Q: What surface of the target does this nanobody cover?

A: The target is a DUF2945 domain-containing protein from Nocardia. The modelled site lies mostly on beta strands, where a tryptophan and leucines mix with polar side chains, and extends onto loops. The structures and binding effects described here, however plausible, are computed predictions rather than measurements.

Q: The target sequence is: MFDKLAVGDSVAWWADSHGRGVEAHDPKAVLRSGRVVSVHHHPTEPNRVVACLVECRAPAAGVYIATIRPDQGHQPTVLTRADDH

The starting nanobody is: QVQLQESGGGLVQPGGSLRLSCAASGLTSSDYVMSWYRQAPGKERELVATTFSRSDNTQYADSVKGRFTISRDNAKNTVSLQMNSLKPEDTAVYYCNLYSFRDGEQDQYWGQGTQVTVSS

The predicted pose of the binder on its target:
């Protein structure tokens, strides 16, 4: 899942108010979304993604960067691939 | 302005079936997530099922897995919920929800709800 993310992809994921990844049916789940701006790999396992930085927009906060990580339980879904312009 | 129109609710006996529909109008993006939520009296609103406009990814609450099926028609921006083997605990107002995504912005819309009552 994370290993298929590329810069420029639009993604969505479910998180609680503390930013931890949760299942969509969790009562505290809120859908987050944004565009991948960087993909970070494990230093000794080059095919293993450990984090992605995602540019997000919110009405009150404006533009901000969120970090999504497999070890935080995030399960991102690609909305639109970067090359689908 | 996106508008959601639900239909298909009603009264049904236990073990019966209903099919809910939600049509979205006014969408300006092809990237969206449509979901069904429900709220029973005195309880918090809960997710029932969700589907993405550009993915075969679907998600269900554990309490409805195997009984409910979400499906979409992207040409009509319509999502449906087939509800089989209905139980009294499925009694609730069912709401259509849509998240639309454009240029990193996310907007959320709710329908007005449709009542489902499962009673002998």
């Amino acid at each position: 899942m994370f290993d298929k993310l590329a810069v420029g992809d639009s993604v969505a994921w479910w998180a609680d108010s503390h930013g931890r990844g949760v299942e969509a049916h969790d009562p505290k789940a809120v859908l987050r979304s944004g565009r991948v701006v960087s993909v970070h790999h494990h230093p000794t396992e080059p095919n293993r993604v450990v984090a992605c930085l995602v540019e997000c927009r919110a009405p009150a906060a404006g533009v901000y960067i969120a970090t999504i990580r497999p070890d935080q339980g995030h399960q991102p879904t690609v909305l639109t691939r970067a090359d689908d312009h | 302005q996106v508008q959601l129109q639900e239909s298909g609710g009603g009264l049904v006996q236990p073990g019966g079936s209903l099919r809910l529909s939600c049509a979205a109008s006014g969408l300006t993006s092809s990237d969206y997530v449509m979901s069904w939520y429900r709220q029973a009296p005195g309880k918090e609103r809960e997710l029932v099922a969700t589907t993405f406009s550009r993915s075969d990814n679907t998600q269900y609450a554990d309490s409805v897995k195997g009984r409910f099926t979400i499906s979409r028609d992207n040409a009509k921006n319509t999502v449906s919920l087939q509800m089989n083997s209905l139980k009294p605990e499925d009694t609730a107002v069912y709401y259509c929800n849509l998240y639309s995504f454009r240029d990193g912005e996310q907007d959320q819309y709710w329908g007005q709800g449709t009542q489902v009552t499962v009673s002998s």

Numbering runs sequentially along each chain, with no antibody scheme. Does the Phe52Tyr mutant, in CDR2, hold the target more tightly?

A: Seemingly yes, by prediction, and it becomes the best design so far, on which the next mutant builds. The starting nanobody has no reliable placement, whereas Tyr52 hydrogen-bonds to target Trp14 and rests against target Thr77. The added hydroxyl probably helps fix the ring's position.

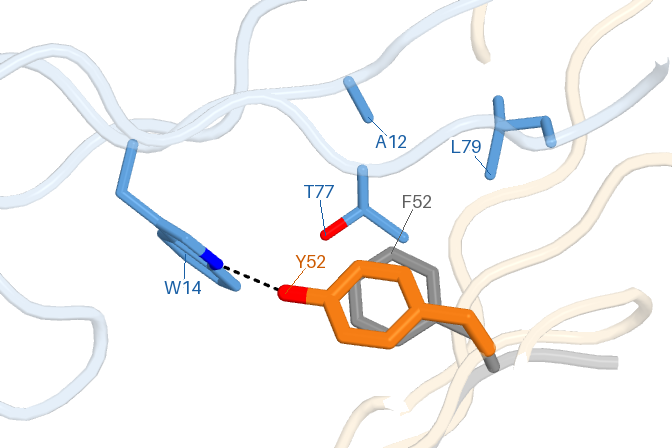
Phe52Tyr beside target Trp14 and Thr77, with the old side chain gray, the new one orange and target residues blue. Each close-up shows one of several predicted models, with close polar atoms joined by dashes; the text follows the consensus of the predictions, so the two can differ.

Q: Would Ser55Arg in CDR2 with Gln106Glu in CDR3 be a gain or a loss?

A: A large predicted loss. Ser55 only grazes target Thr77 and Val78, but Gln106 hydrogen-bonds to target Ser33 and the backbone of target Leu31. The mutant cannot be placed reliably. Glutamate lacks glutamine's hydrogen-bond donor, which may matter, although neither substitution is isolated.

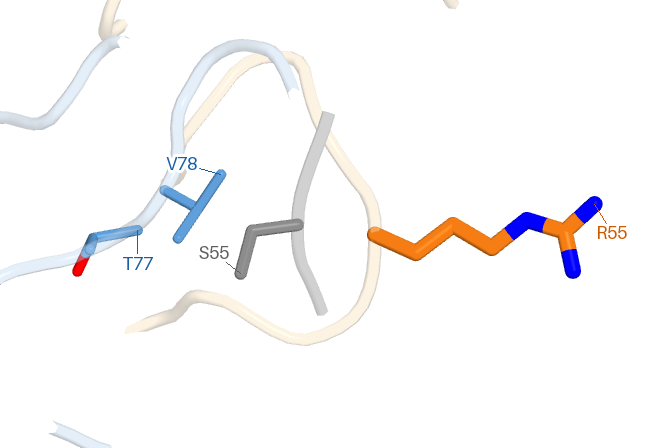
Ser55Arg, overlaid on the earlier design's pose, near target Thr77 and Val78.

Q: Does Ser55Arg with Tyr32Phe in CDR1 leave binding unchanged?

A: No, predicted binding goes down. Position 32 loses its faint contact with target Leu79, and binder Arg54 stops packing there. Arg55 reaches target Val78 but sits near target Arg81, so charge repulsion may contribute.

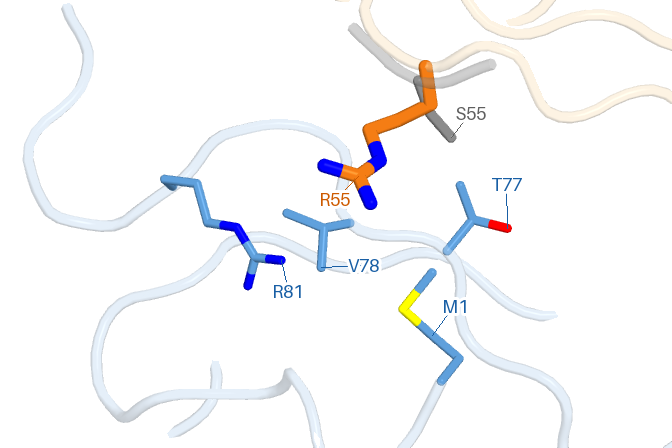
Ser55Arg with target Thr77, Val78 and Arg81.

Q: Is Asp31Val in CDR1 with Phe101Leu in CDR3 affinity-enhancing, affinity-reducing or affinity-neutral?

A: Affinity-enhancing in the model, and both carry forward. Binder position 31 trades a hydrogen bond to target Thr80 for packing against target Leu79. Leu101 keeps the phenylalanine's contacts with target Ser33 and Leu79 but loses target Leu31. Valine plausibly suits its nonpolar neighbour, though the credit belongs to the pair.

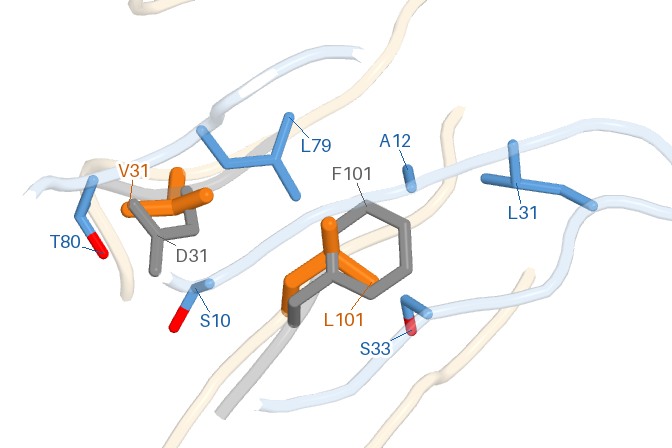
Asp31Val and Phe101Leu among target Leu31, Ser33, Leu79 and Thr80.

Q: If the CDR3 mutant Tyr99Asn were made, would it lose grip?

A: No, its grip is expected to tighten, and Asn99 stays. Both side chains lie against target Leu31. Elsewhere, binder Thr50 gains packing on target Trp14, while binder Arg54 loses its salt bridge to target Asp84 and binder Leu101 eases off target Leu79. These mixed changes do not clearly explain the gain.

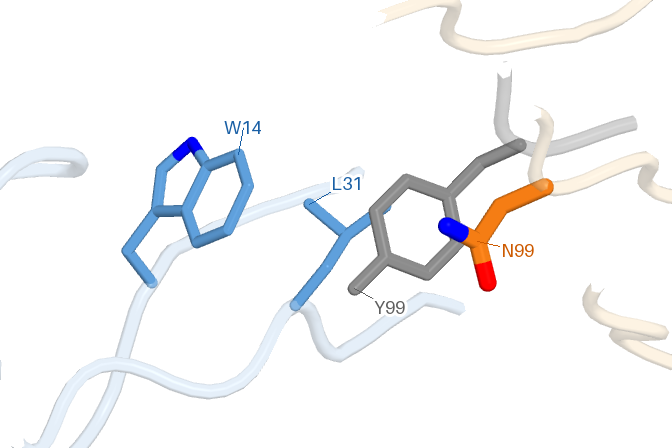
Tyr99Asn with target Trp14 and Leu31.

Q: Does the mutant with Tyr52Val and Asn57Leu, both in CDR2, hold on more tightly?

A: Seemingly not; its predicted grip loosens greatly, and no dependable pose remains. Tyr52 hydrogen-bonds to target Trp14 and lies against target Thr77 and Leu79, while Asn57 hydrogen-bonds to that threonine. Neither nonpolar replacement can supply such bonds, a likely reason for the loss.

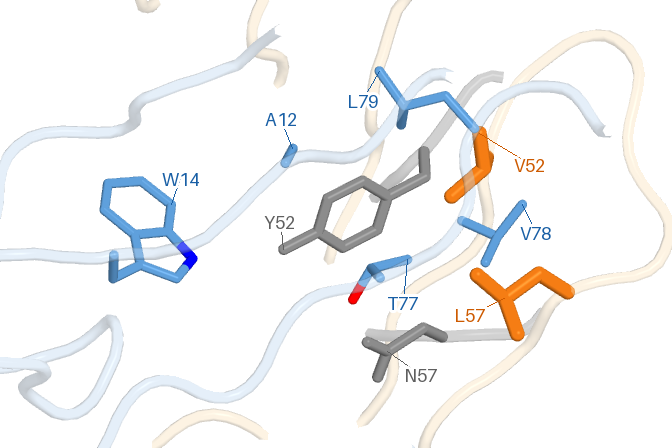
Tyr52Val and Asn57Leu near target Trp14, Thr77 and Leu79.

Q: Would Leu101Phe with Asp103Gly, both in CDR3, be a gain or a loss?

A: A predicted gain, making this the best design so far. The restored phenylalanine packs against target Ser33 and Leu79, which Leu101 by now only brushes. Position 103 skims target Arg57 either way. Binder Arg54 regains its salt bridge, although binder Thr50 loses its packing and binder Gln106 loses a hydrogen bond to the backbone of target Ser33. The larger ring may fill the space better, but the glycine could also contribute.

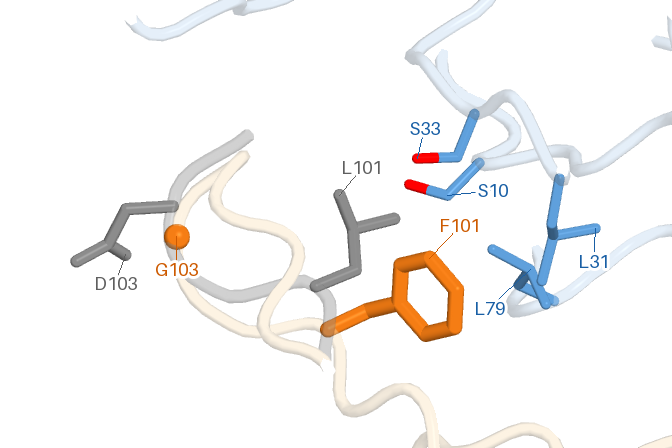
Leu101Phe and Asp103Gly with target Leu31, Ser33 and Leu79.

Q: Does the reversal Tyr52Phe leave binding unchanged?

A: No, computed binding falls. Phe52 lies against target Thr77 and Leu79 but cannot hydrogen-bond to target Trp14, and binder Gln59 loses its own bond to that tryptophan. The hydroxyl seems to support a small polar network.

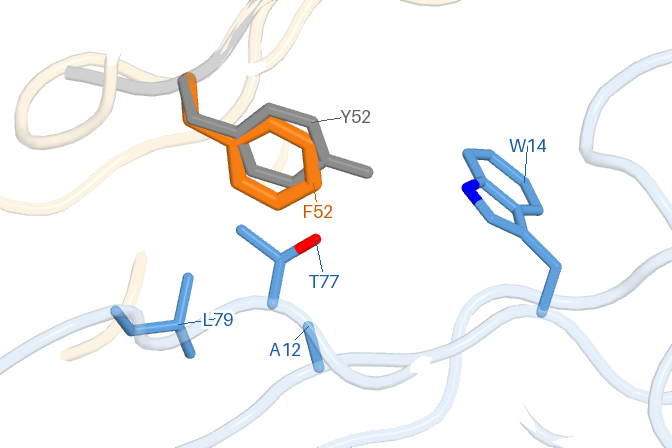
Tyr52Phe beside target Trp14, Thr77 and Leu79.

Q: How would you categorise Val33Ile in CDR1?

A: As affinity-reducing, by prediction. Isoleucine keeps valine's contact with target Leu31 and adds target Leu79, so the contacts alone do not explain the decline.

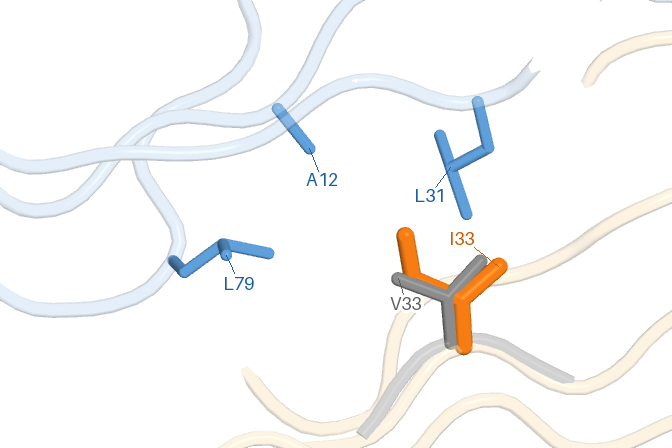
Val33Ile with target Leu31 and Leu79.

Q: Would a Tyr52His mutant lose grip?

A: Yes, its modelled grip loosens. Histidine still meets target Thr77, and binder Asn57 gains packing there, but neither position 52 nor binder Gln59 now hydrogen-bonds to target Trp14. The shorter polar ring probably cannot match the reach of tyrosine's hydroxyl.

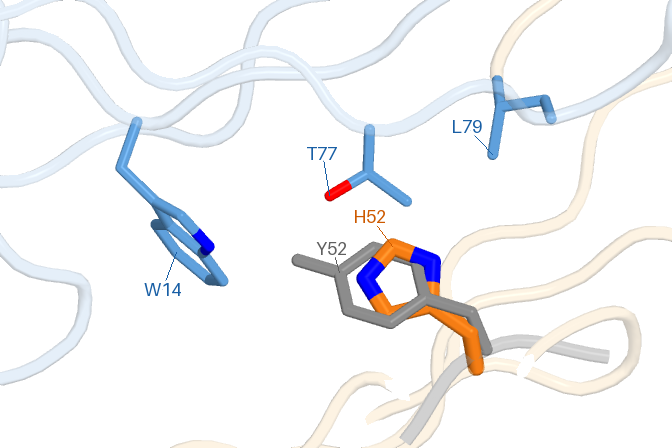
Tyr52His beside target Trp14 and Thr77.

Q: Does Thr50Ser with Asn57Ser, both in CDR2, give a tighter hold?

A: Seemingly not; the predicted hold is far weaker. Position 50 still just grazes target Trp14, but the shorter Ser57 loses asparagine's hydrogen bond to target Thr77. Binder Tyr52 also loses its bond to target Trp14 and settles against target Leu79, suggesting that one or both original residues help position it.

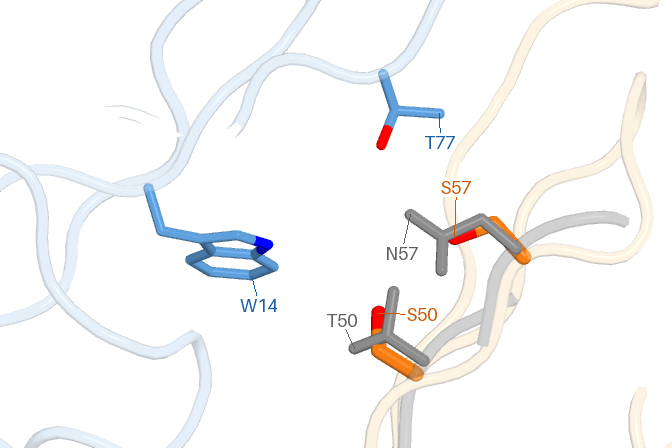
Thr50Ser and Asn57Ser with target Trp14 and Thr77.

Q: Would Val33Leu be a gain or a loss?

A: A large loss in the model. Leucine, like valine, contacts target Leu31, but binder Tyr52 again exchanges its bond to target Trp14 for packing on target Leu79. Since isoleucine also does worse, room at this position may be limited.

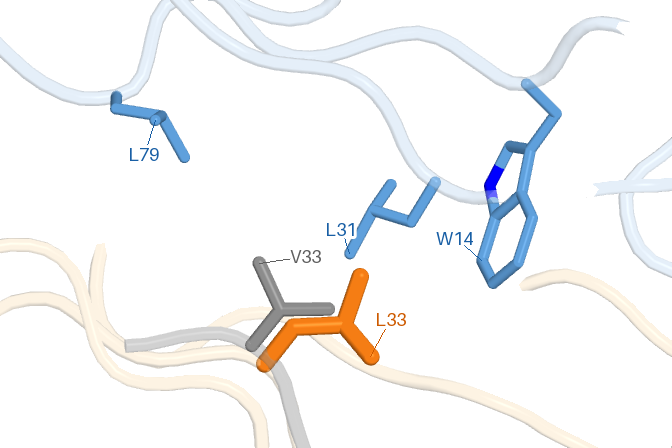
Val33Leu among target Trp14, Leu31 and Leu79.

Q: Does Thr50Ile leave binding unchanged?

A: No, predicted binding drops sharply. Isoleucine presses against target Trp14, which threonine hardly reaches. However, binder Gln59 loses its bond to that tryptophan and its contact with target Ala24, and the backbone of binder Tyr60 loses its hydrogen bond to target His25. The extra bulk apparently displaces this neighbouring stretch.

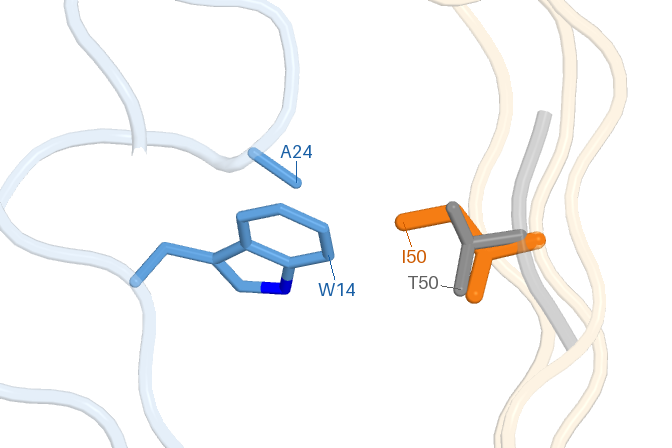
Thr50Ile with target Trp14 and Ala24.

Q: Which category fits Ser55Asp?

A: Strongly affinity-reducing, as computed. Serine lightly touches target Thr77 and Val78, while aspartate packs against the threonine, which leaves the loss unexplained. One possibility is the cost of drawing a charge out of water without giving it a partner.

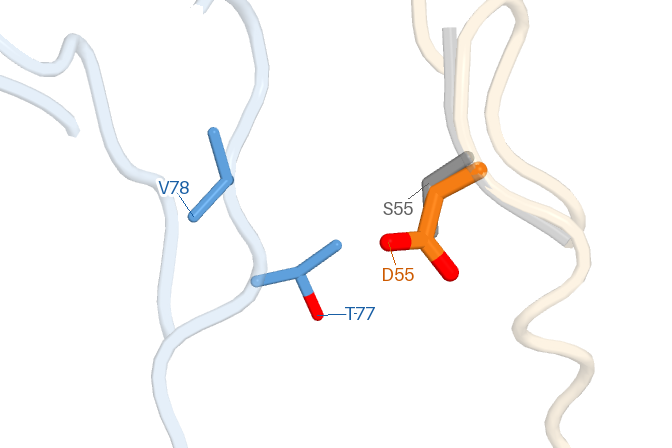
Ser55Asp beside target Thr77 and Val78.

Q: Would a mutant combining Tyr52Phe with Gly104Asp in CDR3 lose grip?

A: Yes, its expected grip loosens greatly. Asp104 packs and forms a salt bridge with target Arg57, which glycine scarcely contacts, but binder positions 52 and 59 again lose their bonds to target Trp14. Tyr52Phe alone costs less, so the aspartate appears to add harm here despite its salt bridge, perhaps because the loop needs glycine's flexibility.

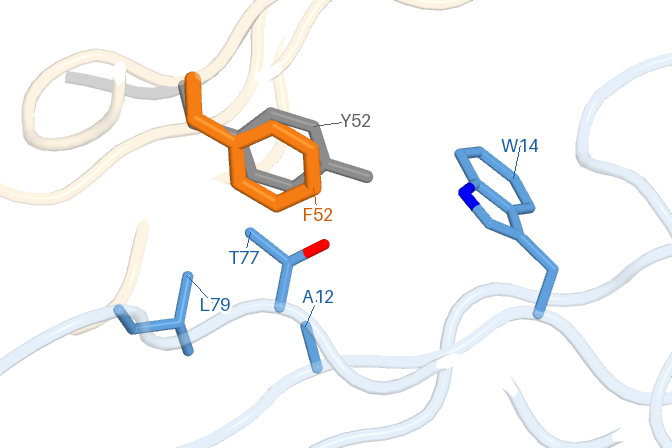
Tyr52Phe in the double mutant, with target Trp14, Thr77 and Leu79.

Q: Does Val33Ile with Gln59Arg in CDR2 hold the target more tightly?

A: Seemingly not; the modelled grip is much looser. Ile33 again adds contact with target Leu79. Arg59 stays against target Ala24 but loses glutamine's bond to target Trp14. Binder Tyr52 loses its bond there too, as does binder Tyr60 with target His25. The drop exceeds that of Val33Ile alone, suggesting that the long, charged arginine disrupts this network.

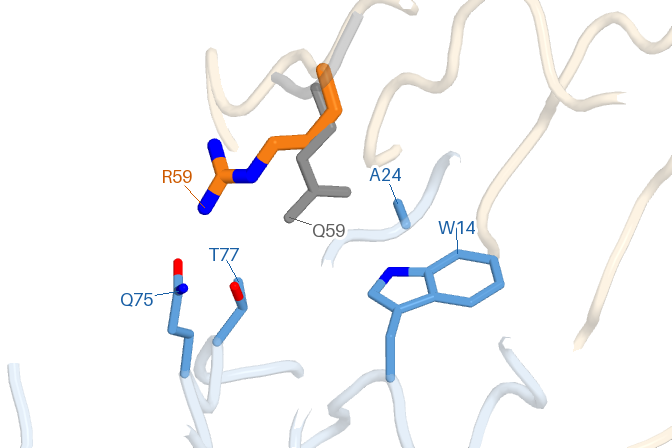
Gln59Arg near target Trp14 and Ala24.

Q: Would Arg54Phe in CDR2 with Glu105Asp in CDR3 be a gain or a loss?

A: A large predicted loss, leaving no trustworthy placement. Phenylalanine cannot replace the salt bridge from Arg54 to target Asp84, whereas Glu105 has only a glancing contact with target Arg57 to lose. The missing bridge is a plausible cause, though the effects are not separated.

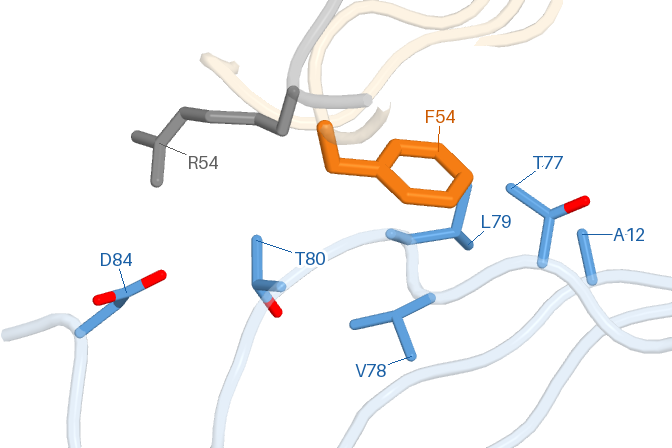
Arg54Phe, overlaid on the earlier design's pose, near target Leu79 and Asp84.

Q: Does Arg54Val with Gln106Ser leave binding unchanged?

A: No, computed binding falls steeply. Val54 rests on target Leu79 in place of the bridge to target Asp84. Ser106, probably too short, loses glutamine's hydrogen bonds to target Leu31 and Ser33. Either loss could be responsible.

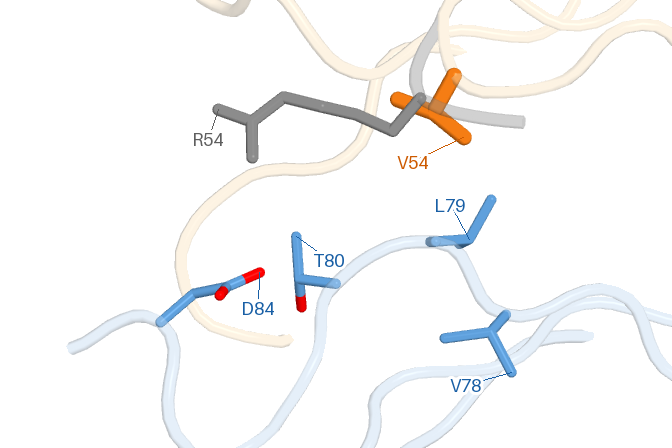
Arg54Val with target Leu79 and Asp84.

Q: Which design comes out best overall?

A: The one carrying Asp31Val, Phe52Tyr, Tyr99Asn and Asp103Gly, with Phe101 restored. It is predicted to bind far better than the start, with a confidently modelled interface.

Its sequence is: QVQLQESGGGLVQPGGSLRLSCAASGLTSSVYVMSWYRQAPGKERELVATTYSRSDNTQYADSVKGRFTISRDNAKNTVSLQMNSLKPEDTAVYYCNLNSFRGGEQDQYWGQGTQVTVSS

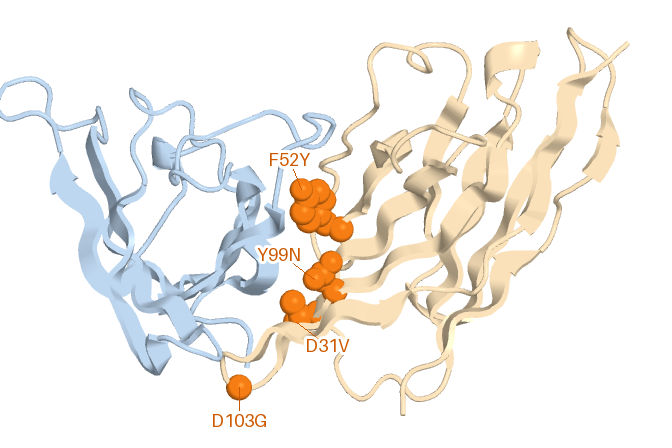
The final complex, with the target pale blue, the binder pale orange and side chains that differ from the start as orange spheres.

Q: What does this target want from a binder?

A: The predictions favor hydrogen bonds to target Trp14 from binder Tyr52 and Gln59, with the clearest evidence for the tyrosine hydroxyl. They also favor keeping binder Asn57 for target Thr77, binder Arg54 for target Asp84, and binder Gln106 for target Leu31 and Ser33, though that evidence comes from paired substitutions.

For packing, the favored design sets nonpolar Val31 and Phe101 against target Leu79, and compact Val33 and Asn99 against target Leu31. In its framework, Leu47 and the Tyr60 backbone meet the target loop bearing Ala24 and His25.

The predictions disfavor extra bulk at binder positions 33 and 50, and probably charge at 55. Added packing, or even a new salt bridge, does not rescue the mutants that lose a hydrogen bond to target Trp14.